# Mutational analysis of a minibinder against a DUF4387 domain

The target is a DUF4387 domain-containing protein from Bacillota.

Target sequence: MRLMDYAEVIRSKNASPFITTLDIFFSDGEKYQTVRDSEAITPQAIAELYKIPLEDVLGIWFVDECLGIKISFLKPVPSDDPTCADLYGAQQSSPLFELNID

Starting binder sequence: SDFKEIRILFKLLREQLRKKIAQLRRLEAKLNGGDEELRREIIRTEELIRSTIRQRREVIREFREYGGDKKVRKRIIKRLRYLIMDLIN

All structures and effects reported here are computed rather than measured, each effect resting on a model's assessment of the predicted interface.

## 1. R81→Y and D86→E

Here R81→Y and D86→E, both in binder helix 3, are examined. R81 lies against target C66 and L67, while D86 forms salt bridges with target R11 and K13, close to the like-charged D23. Predicted binding is greatly diminished, and the starting design remains the parent sequence. The variant cannot be placed reliably on the target, so its contacts cannot show which mutation is responsible.

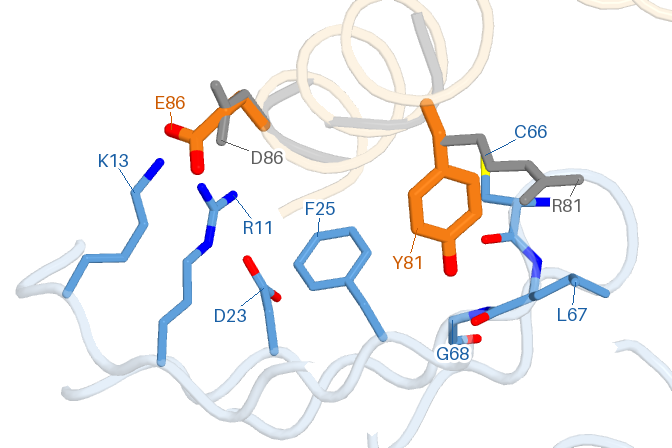
R81→Y and D86→E overlaid on the parent's pose, with old side chains gray, new ones orange, and target residues, including R11, K13, C66 and L67, blue. These views use one predicted model apiece and draw its polar contacts as dashes; only those that persist from model to model count as bonds in the text.

## 2. K78→W

Binder K78, in helix 3, forms a salt bridge with target E8. When K78→W is introduced into the parent sequence, predicted binding is improved, and the mutation is carried forward. The tryptophan covers target E8, V9, F25 and S27, suggesting that a broad ring suits this strand surface better than an ion pair. Elsewhere, binder R44 and R81 gain hydrogen bonds to the backbone of target A15 and F26, respectively, and binder Y82 meets target R11.

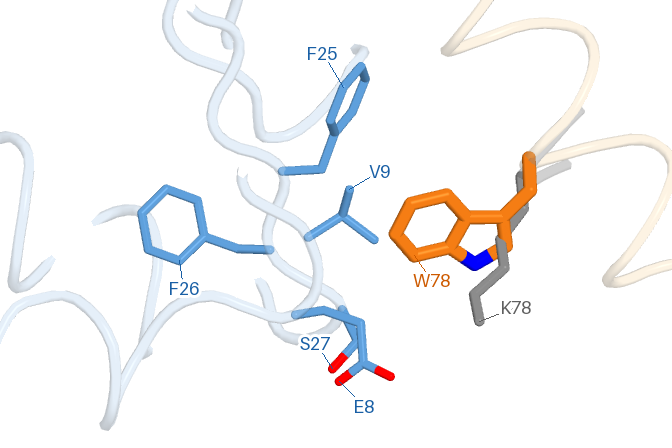
K78→W beside target E8, V9, F25, F26 and S27.

## 3. R44→Y, I84→T and I88→Q

Binder R44, in helix 2, bonds to the backbone of target A15 and touches S16. I84, in helix 3, contacts target C66, and I88, in the terminal loop, contacts target W61 and K70. As a result of R44→Y, I84→T and I88→Q, predicted affinity is reduced, and the parent sequence stands.

Y44 bonds to the backbone of target N14 instead, and T84 and Q88 retain the old partners, but binder L9 and Y82 lose contact with target E65 and R11, respectively. Placing polar groups on largely nonpolar surface may be the cost, although no mutation is isolated.

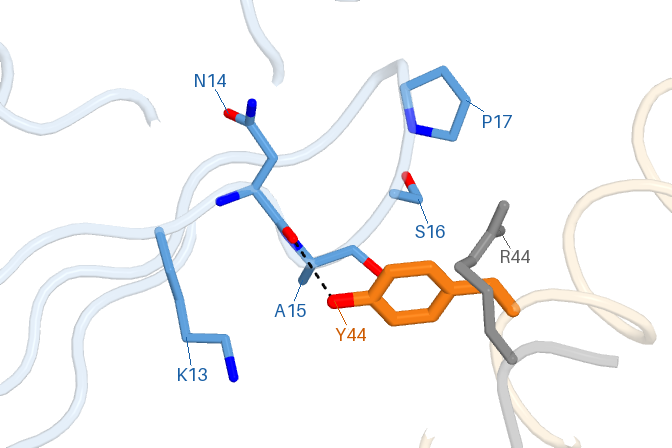
R44→Y beside target N14, A15 and S16.

## 4. I88→V

This step examines I88→V, which shortens the binder loop residue resting on target W61 and K70. Modelled binding is essentially unaffected, and the mutation is not retained. Valine touches both residues and also target V63, so a smaller branched hydrophobic side chain appears sufficient.

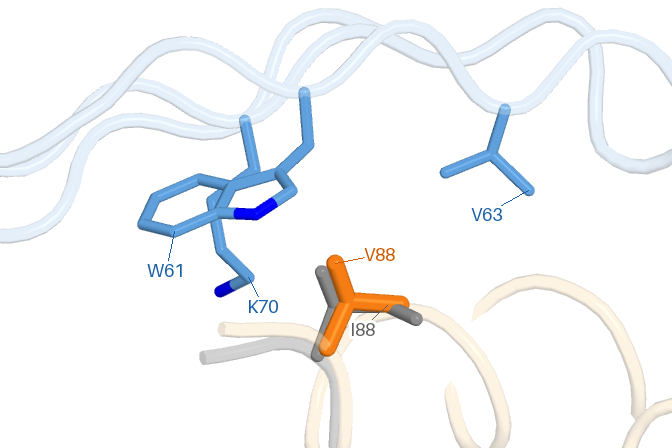
I88→V among target W61, V63 and K70.

## 5. Y66→N and N89→G

Binder Y66, in helix 2, has no persistent target contact, whereas the terminal N89 leans on target W61. When Y66→N and N89→G are introduced, predicted binding is improved, and both enter the parent sequence. N66 likewise has no stable partner and G89 only grazes target W61, but binder I88 gains a backbone hydrogen bond to target K70. A flexible glycine may let the chain end settle into this bond, though a contribution from Y66→N cannot be excluded.

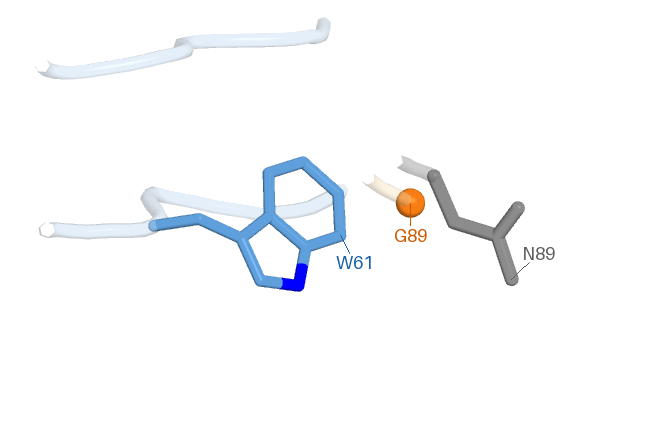
N89→G beside target W61.

## 6. I88→V next to G89

Binder I88 now contacts target W61, V63 and K70, with its backbone bonded to K70. As a result of I88→V, predicted affinity is neither appreciably gained nor lost, and isoleucine stays. Valine preserves all these interactions, implying that the extra carbon of isoleucine contributes little.

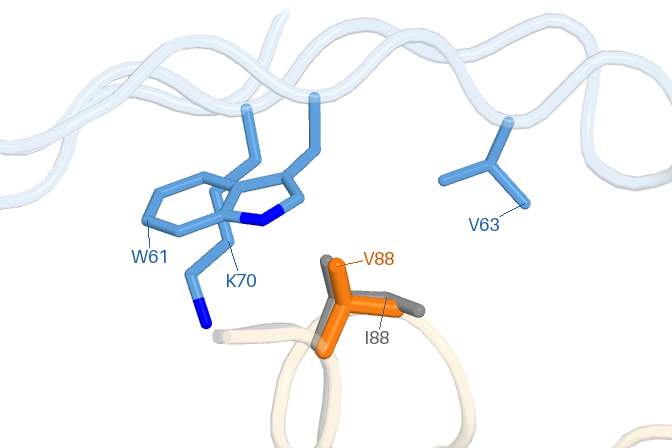
I88→V with target W61, V63 and K70.

## 7. E37→Q

Here E37→Q is examined, neutralizing a binder helix 2 residue that only brushes target F18. Computed binding is practically unaffected, and the parent sequence is kept. The glutamine makes no lasting contact, consistent with a peripheral position whose charge matters little.

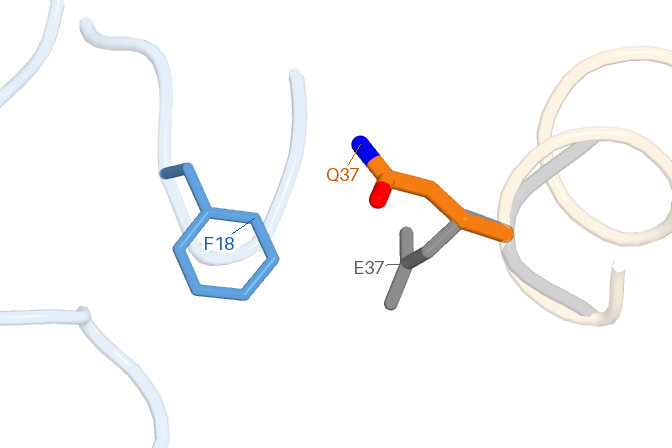
E37→Q near target F18.

## 8. R44→I, M85→N and I88→L

Binder M85, in helix 3, nestles among target F25, V63, C66, G68, I69 and K70, with a backbone hydrogen bond to K70. Binder R44 touches target S16, and I88 lies on target W61, V63 and K70. When R44→I, M85→N and I88→L are introduced, predicted binding is severely weakened, and the set is discarded. No dependable bound arrangement emerges. A short, polar asparagine in the methionine's largely hydrophobic site is a plausible cause, but the other mutations may share responsibility.

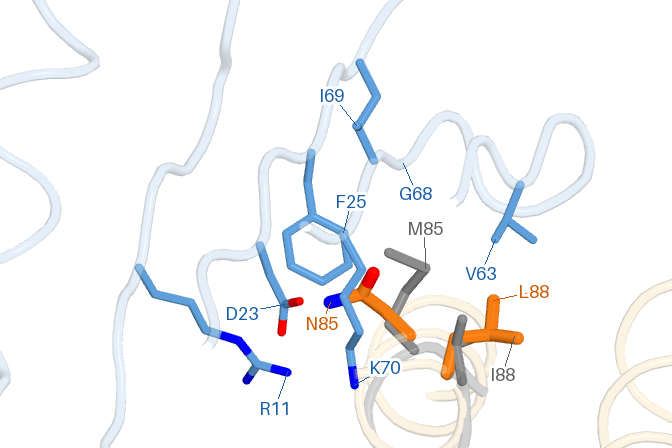
M85→N and I88→L overlaid on the parent's pose near target F25, V63, G68, I69 and K70.

## 9. I88→R

Binder I88 presents a nonpolar surface to target W61, V63 and K70. As a result of I88→R, much predicted affinity is lost, and isoleucine is kept. Arginine still reaches target V63 and K70, but both the W61 contact and the backbone bond to K70 disappear. A long cation probably fits poorly on a hydrophobic patch bordered by lysine, where the compact valine is tolerated.

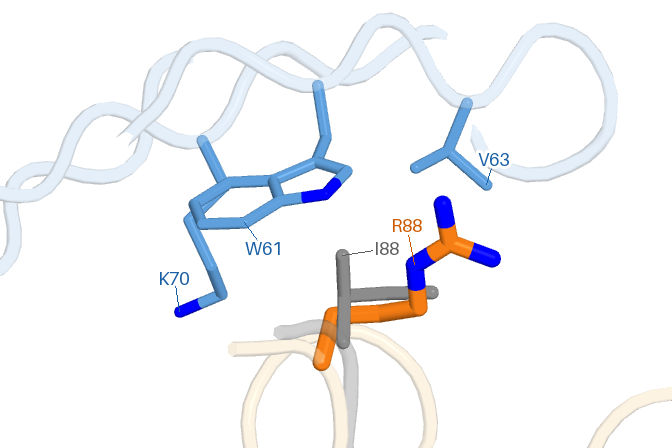
I88→R among target W61, V63 and K70.

## 10. W78→M, R81→V and G89→K

Here W78→M, R81→V and G89→K are examined together. Binder W78 spans target E8, F25, F26 and S27, R81 touches target C66 and L67 while bonding to the F26 backbone, and G89 skims target W61. Modelled binding is sharply diminished, and none is adopted.

M78 reaches only target F25, V81 touches target F25 and C66 without the hydrogen bond, and K89 makes only glancing contacts. Binder L9 and R44 also separate from target E65 and S16, and I88 loses its bond to target K70. The smaller side chains at 78 and 81 may loosen the whole interface, though their effects cannot be separated from that of the new lysine.

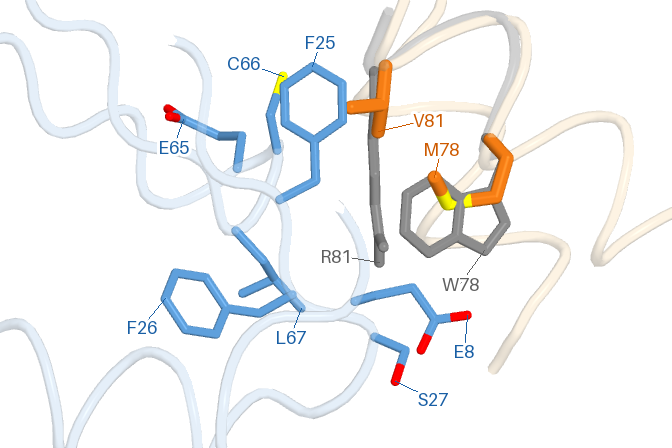
W78→M and R81→V beside target E8, F25, F26, S27, C66 and L67.

## 11. L9→K, I84→T and D86→E

Binder L9, in helix 1, rests on target E65, I84 rests on target C66, and D86 pairs with target R11 and K13. When L9→K, I84→T and D86→E are introduced, predicted binding is greatly weakened, leaving the parent sequence unchanged.

K9 scarcely reaches target E65 despite their opposite charges. T84 and E86 keep the earlier partners, while binder R81 loses target L67. Reduced nonpolar packing may contribute, but these modest changes do not fully explain so large a decline. I84→T and D86→E each recur from an earlier unfavorable combination, which casts suspicion on them without isolating either.

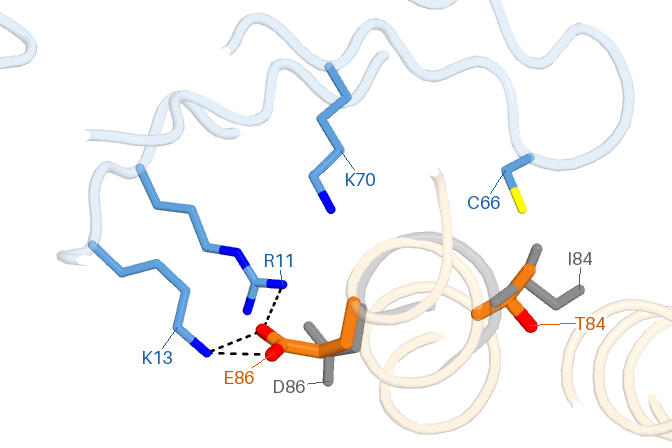
D86→E and I84→T beside target R11, K13, C66 and K70.

## 12. L12→F, Y82→R and I84→E

Binder L12, in helix 1, contacts target E65. In helix 3, Y82 lies against target R11 and F25, and I84 against target C66. As a result of L12→F, Y82→R and I84→E, predicted affinity falls steeply, and the mutations are dropped. The variant's placement is too uncertain to assign contacts. The new arginine might repel target R11, and the glutamate might be costly to bury against target C66, but both explanations are conjecture.

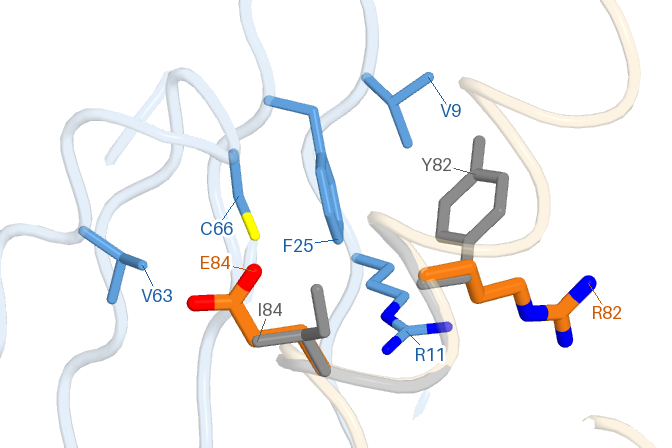
Y82→R and I84→E overlaid on the parent's pose near target R11, F25, V63 and C66.

## 13. R81→F

This step examines R81→F alone, replacing the binder arginine that lies along target C66 and L67 and bonds to the F26 backbone. Computed binding is strongly diminished, and arginine is retained. Phenylalanine touches target F25 and C66 but forfeits the L67 contact and the hydrogen bond. The site appears to favor a flexible aliphatic stem ending in a hydrogen-bond donor, which a phenyl ring cannot supply.

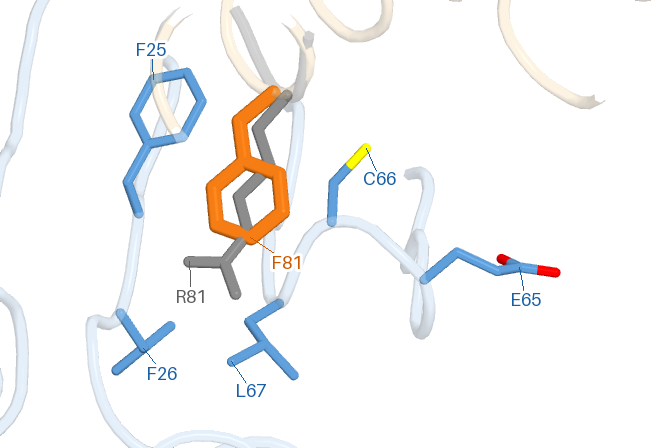
R81→F beside target F25, F26, C66 and L67.

## 14. I21→R, Y82→F and I88→V

Binder I21, in helix 1, has no regular target partner, Y82 contacts target R11 and F25, and I88 contacts target W61, V63 and K70. When I21→R, Y82→F and I88→V are introduced, predicted binding is improved, and all three join the parent sequence.

R21 forms no stable contact, F82 and V88 reproduce the earlier interactions, and binder W78 regains contact with target V9. Since I88→V alone is neutral in steps 4 and 6, the gain may arise from removal of the tyrosine hydroxyl, an indirect effect of R21, or the combination. The contacts do not distinguish among these.

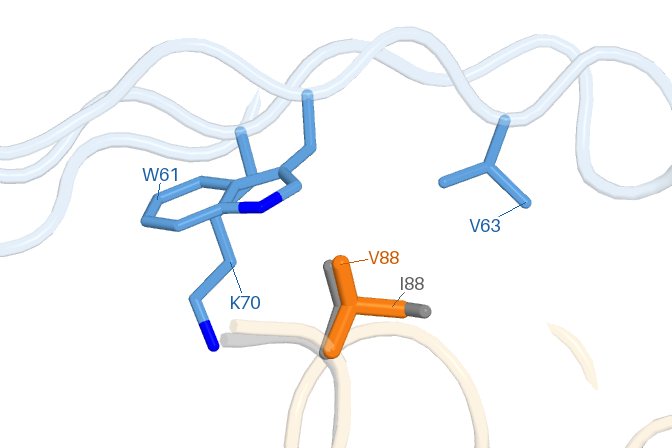
I88→V beside target W61, V63 and K70.

## 15. R81→Y

Binder R81 now touches target F25, C66 and L67 and still bonds to the F26 backbone. As a result of R81→Y, predicted affinity declines, and the mutation is not kept. Tyrosine retains only target F25 and C66, while binder W78 loses target S27 and binder M85 loses target C66. A hydroxyl on a rigid ring apparently cannot replace the arginine's hydrogen bond, and the ring may disturb neighboring side chains.

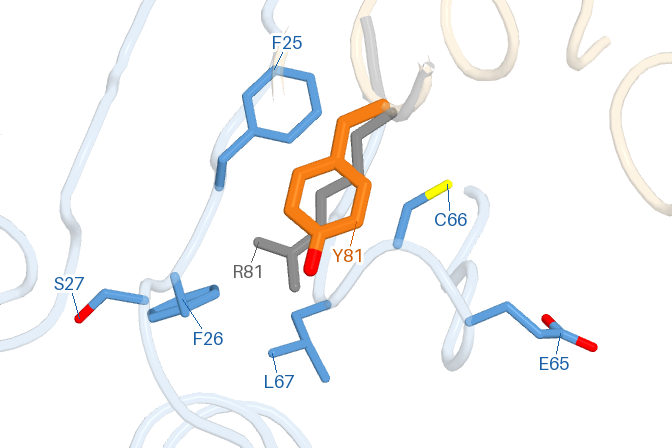
R81→Y beside target F25, F26, S27, C66 and L67.

## 16. F82→D and G89→M

Here F82→D and G89→M are examined. Binder F82 lies against target R11 and F25, and G89 makes marginal contact with target W61. Predicted binding is greatly diminished, and the parent sequence stands.

D82 forms salt bridges with target R11 and K13, and M89 makes a backbone hydrogen bond to target W61. However, D82 gives up the packing against target F25 and sits near the acidic D23, while binder D86 loses its bridge to target R11. The two binder aspartates probably compete for the same partners at the expense of aromatic packing, although losing the terminal glycine may also matter.

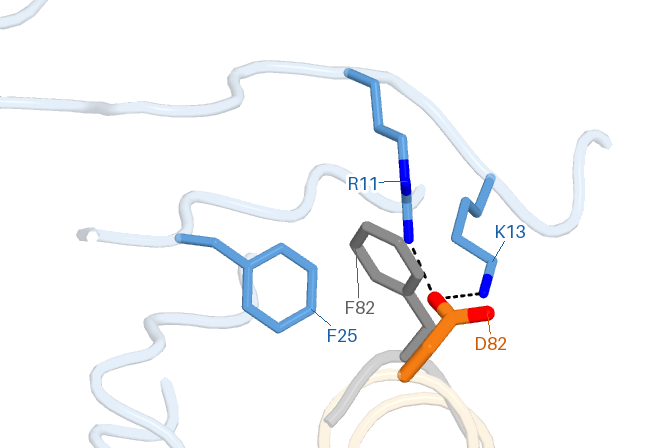
F82→D beside target R11, K13 and F25.

## The final design and the preferences of the target

The best design comes from step 14 and carries I21→R, Y66→N, K78→W, Y82→F, I88→V and N89→G. It is predicted to bind far better than the starting design, with a confidently modelled interface.

Final binder sequence: SDFKEIRILFKLLREQLRKKRAQLRRLEAKLNGGDEELRREIIRTEELIRSTIRQRREVIREFRENGGDKKVRKRIIWRLRFLIMDLVG

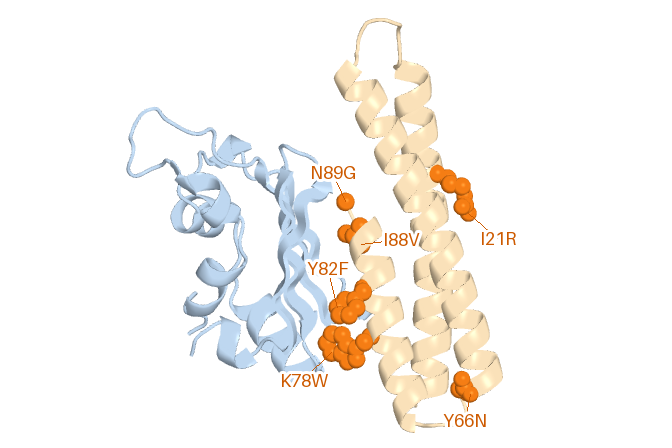
The final complex, with the target pale blue, the binder pale orange, and side chains that differ from the start as orange spheres.

The predictions favor an interface carried by binder helix 3 and the terminal loop, with support from binder I8, L9 and L12 on target E65 and binder R44 on target S16. Single mutations give the firmest guidance. Binder position 78 favors a broad tryptophan ring over lysine, covering target E8, V9, F25 and S27. Position 81 favors arginine, which combines packing with a bond to the target F26 backbone. Position 88 favors compact isoleucine or valine against target W61, V63 and K70.

Combined mutations suggest, less firmly, an aromatic residue at binder position 82, a hydrophobic one at 84, methionine at 85 among target F25, V63 and their neighbors, aspartate at 86 facing target R11 and K13, and glycine at 89. The predictions disfavor phenylalanine or tyrosine at 81, arginine at 88, and probably charged or small polar residues at 82, 84 and 85, even where these create new salt bridges.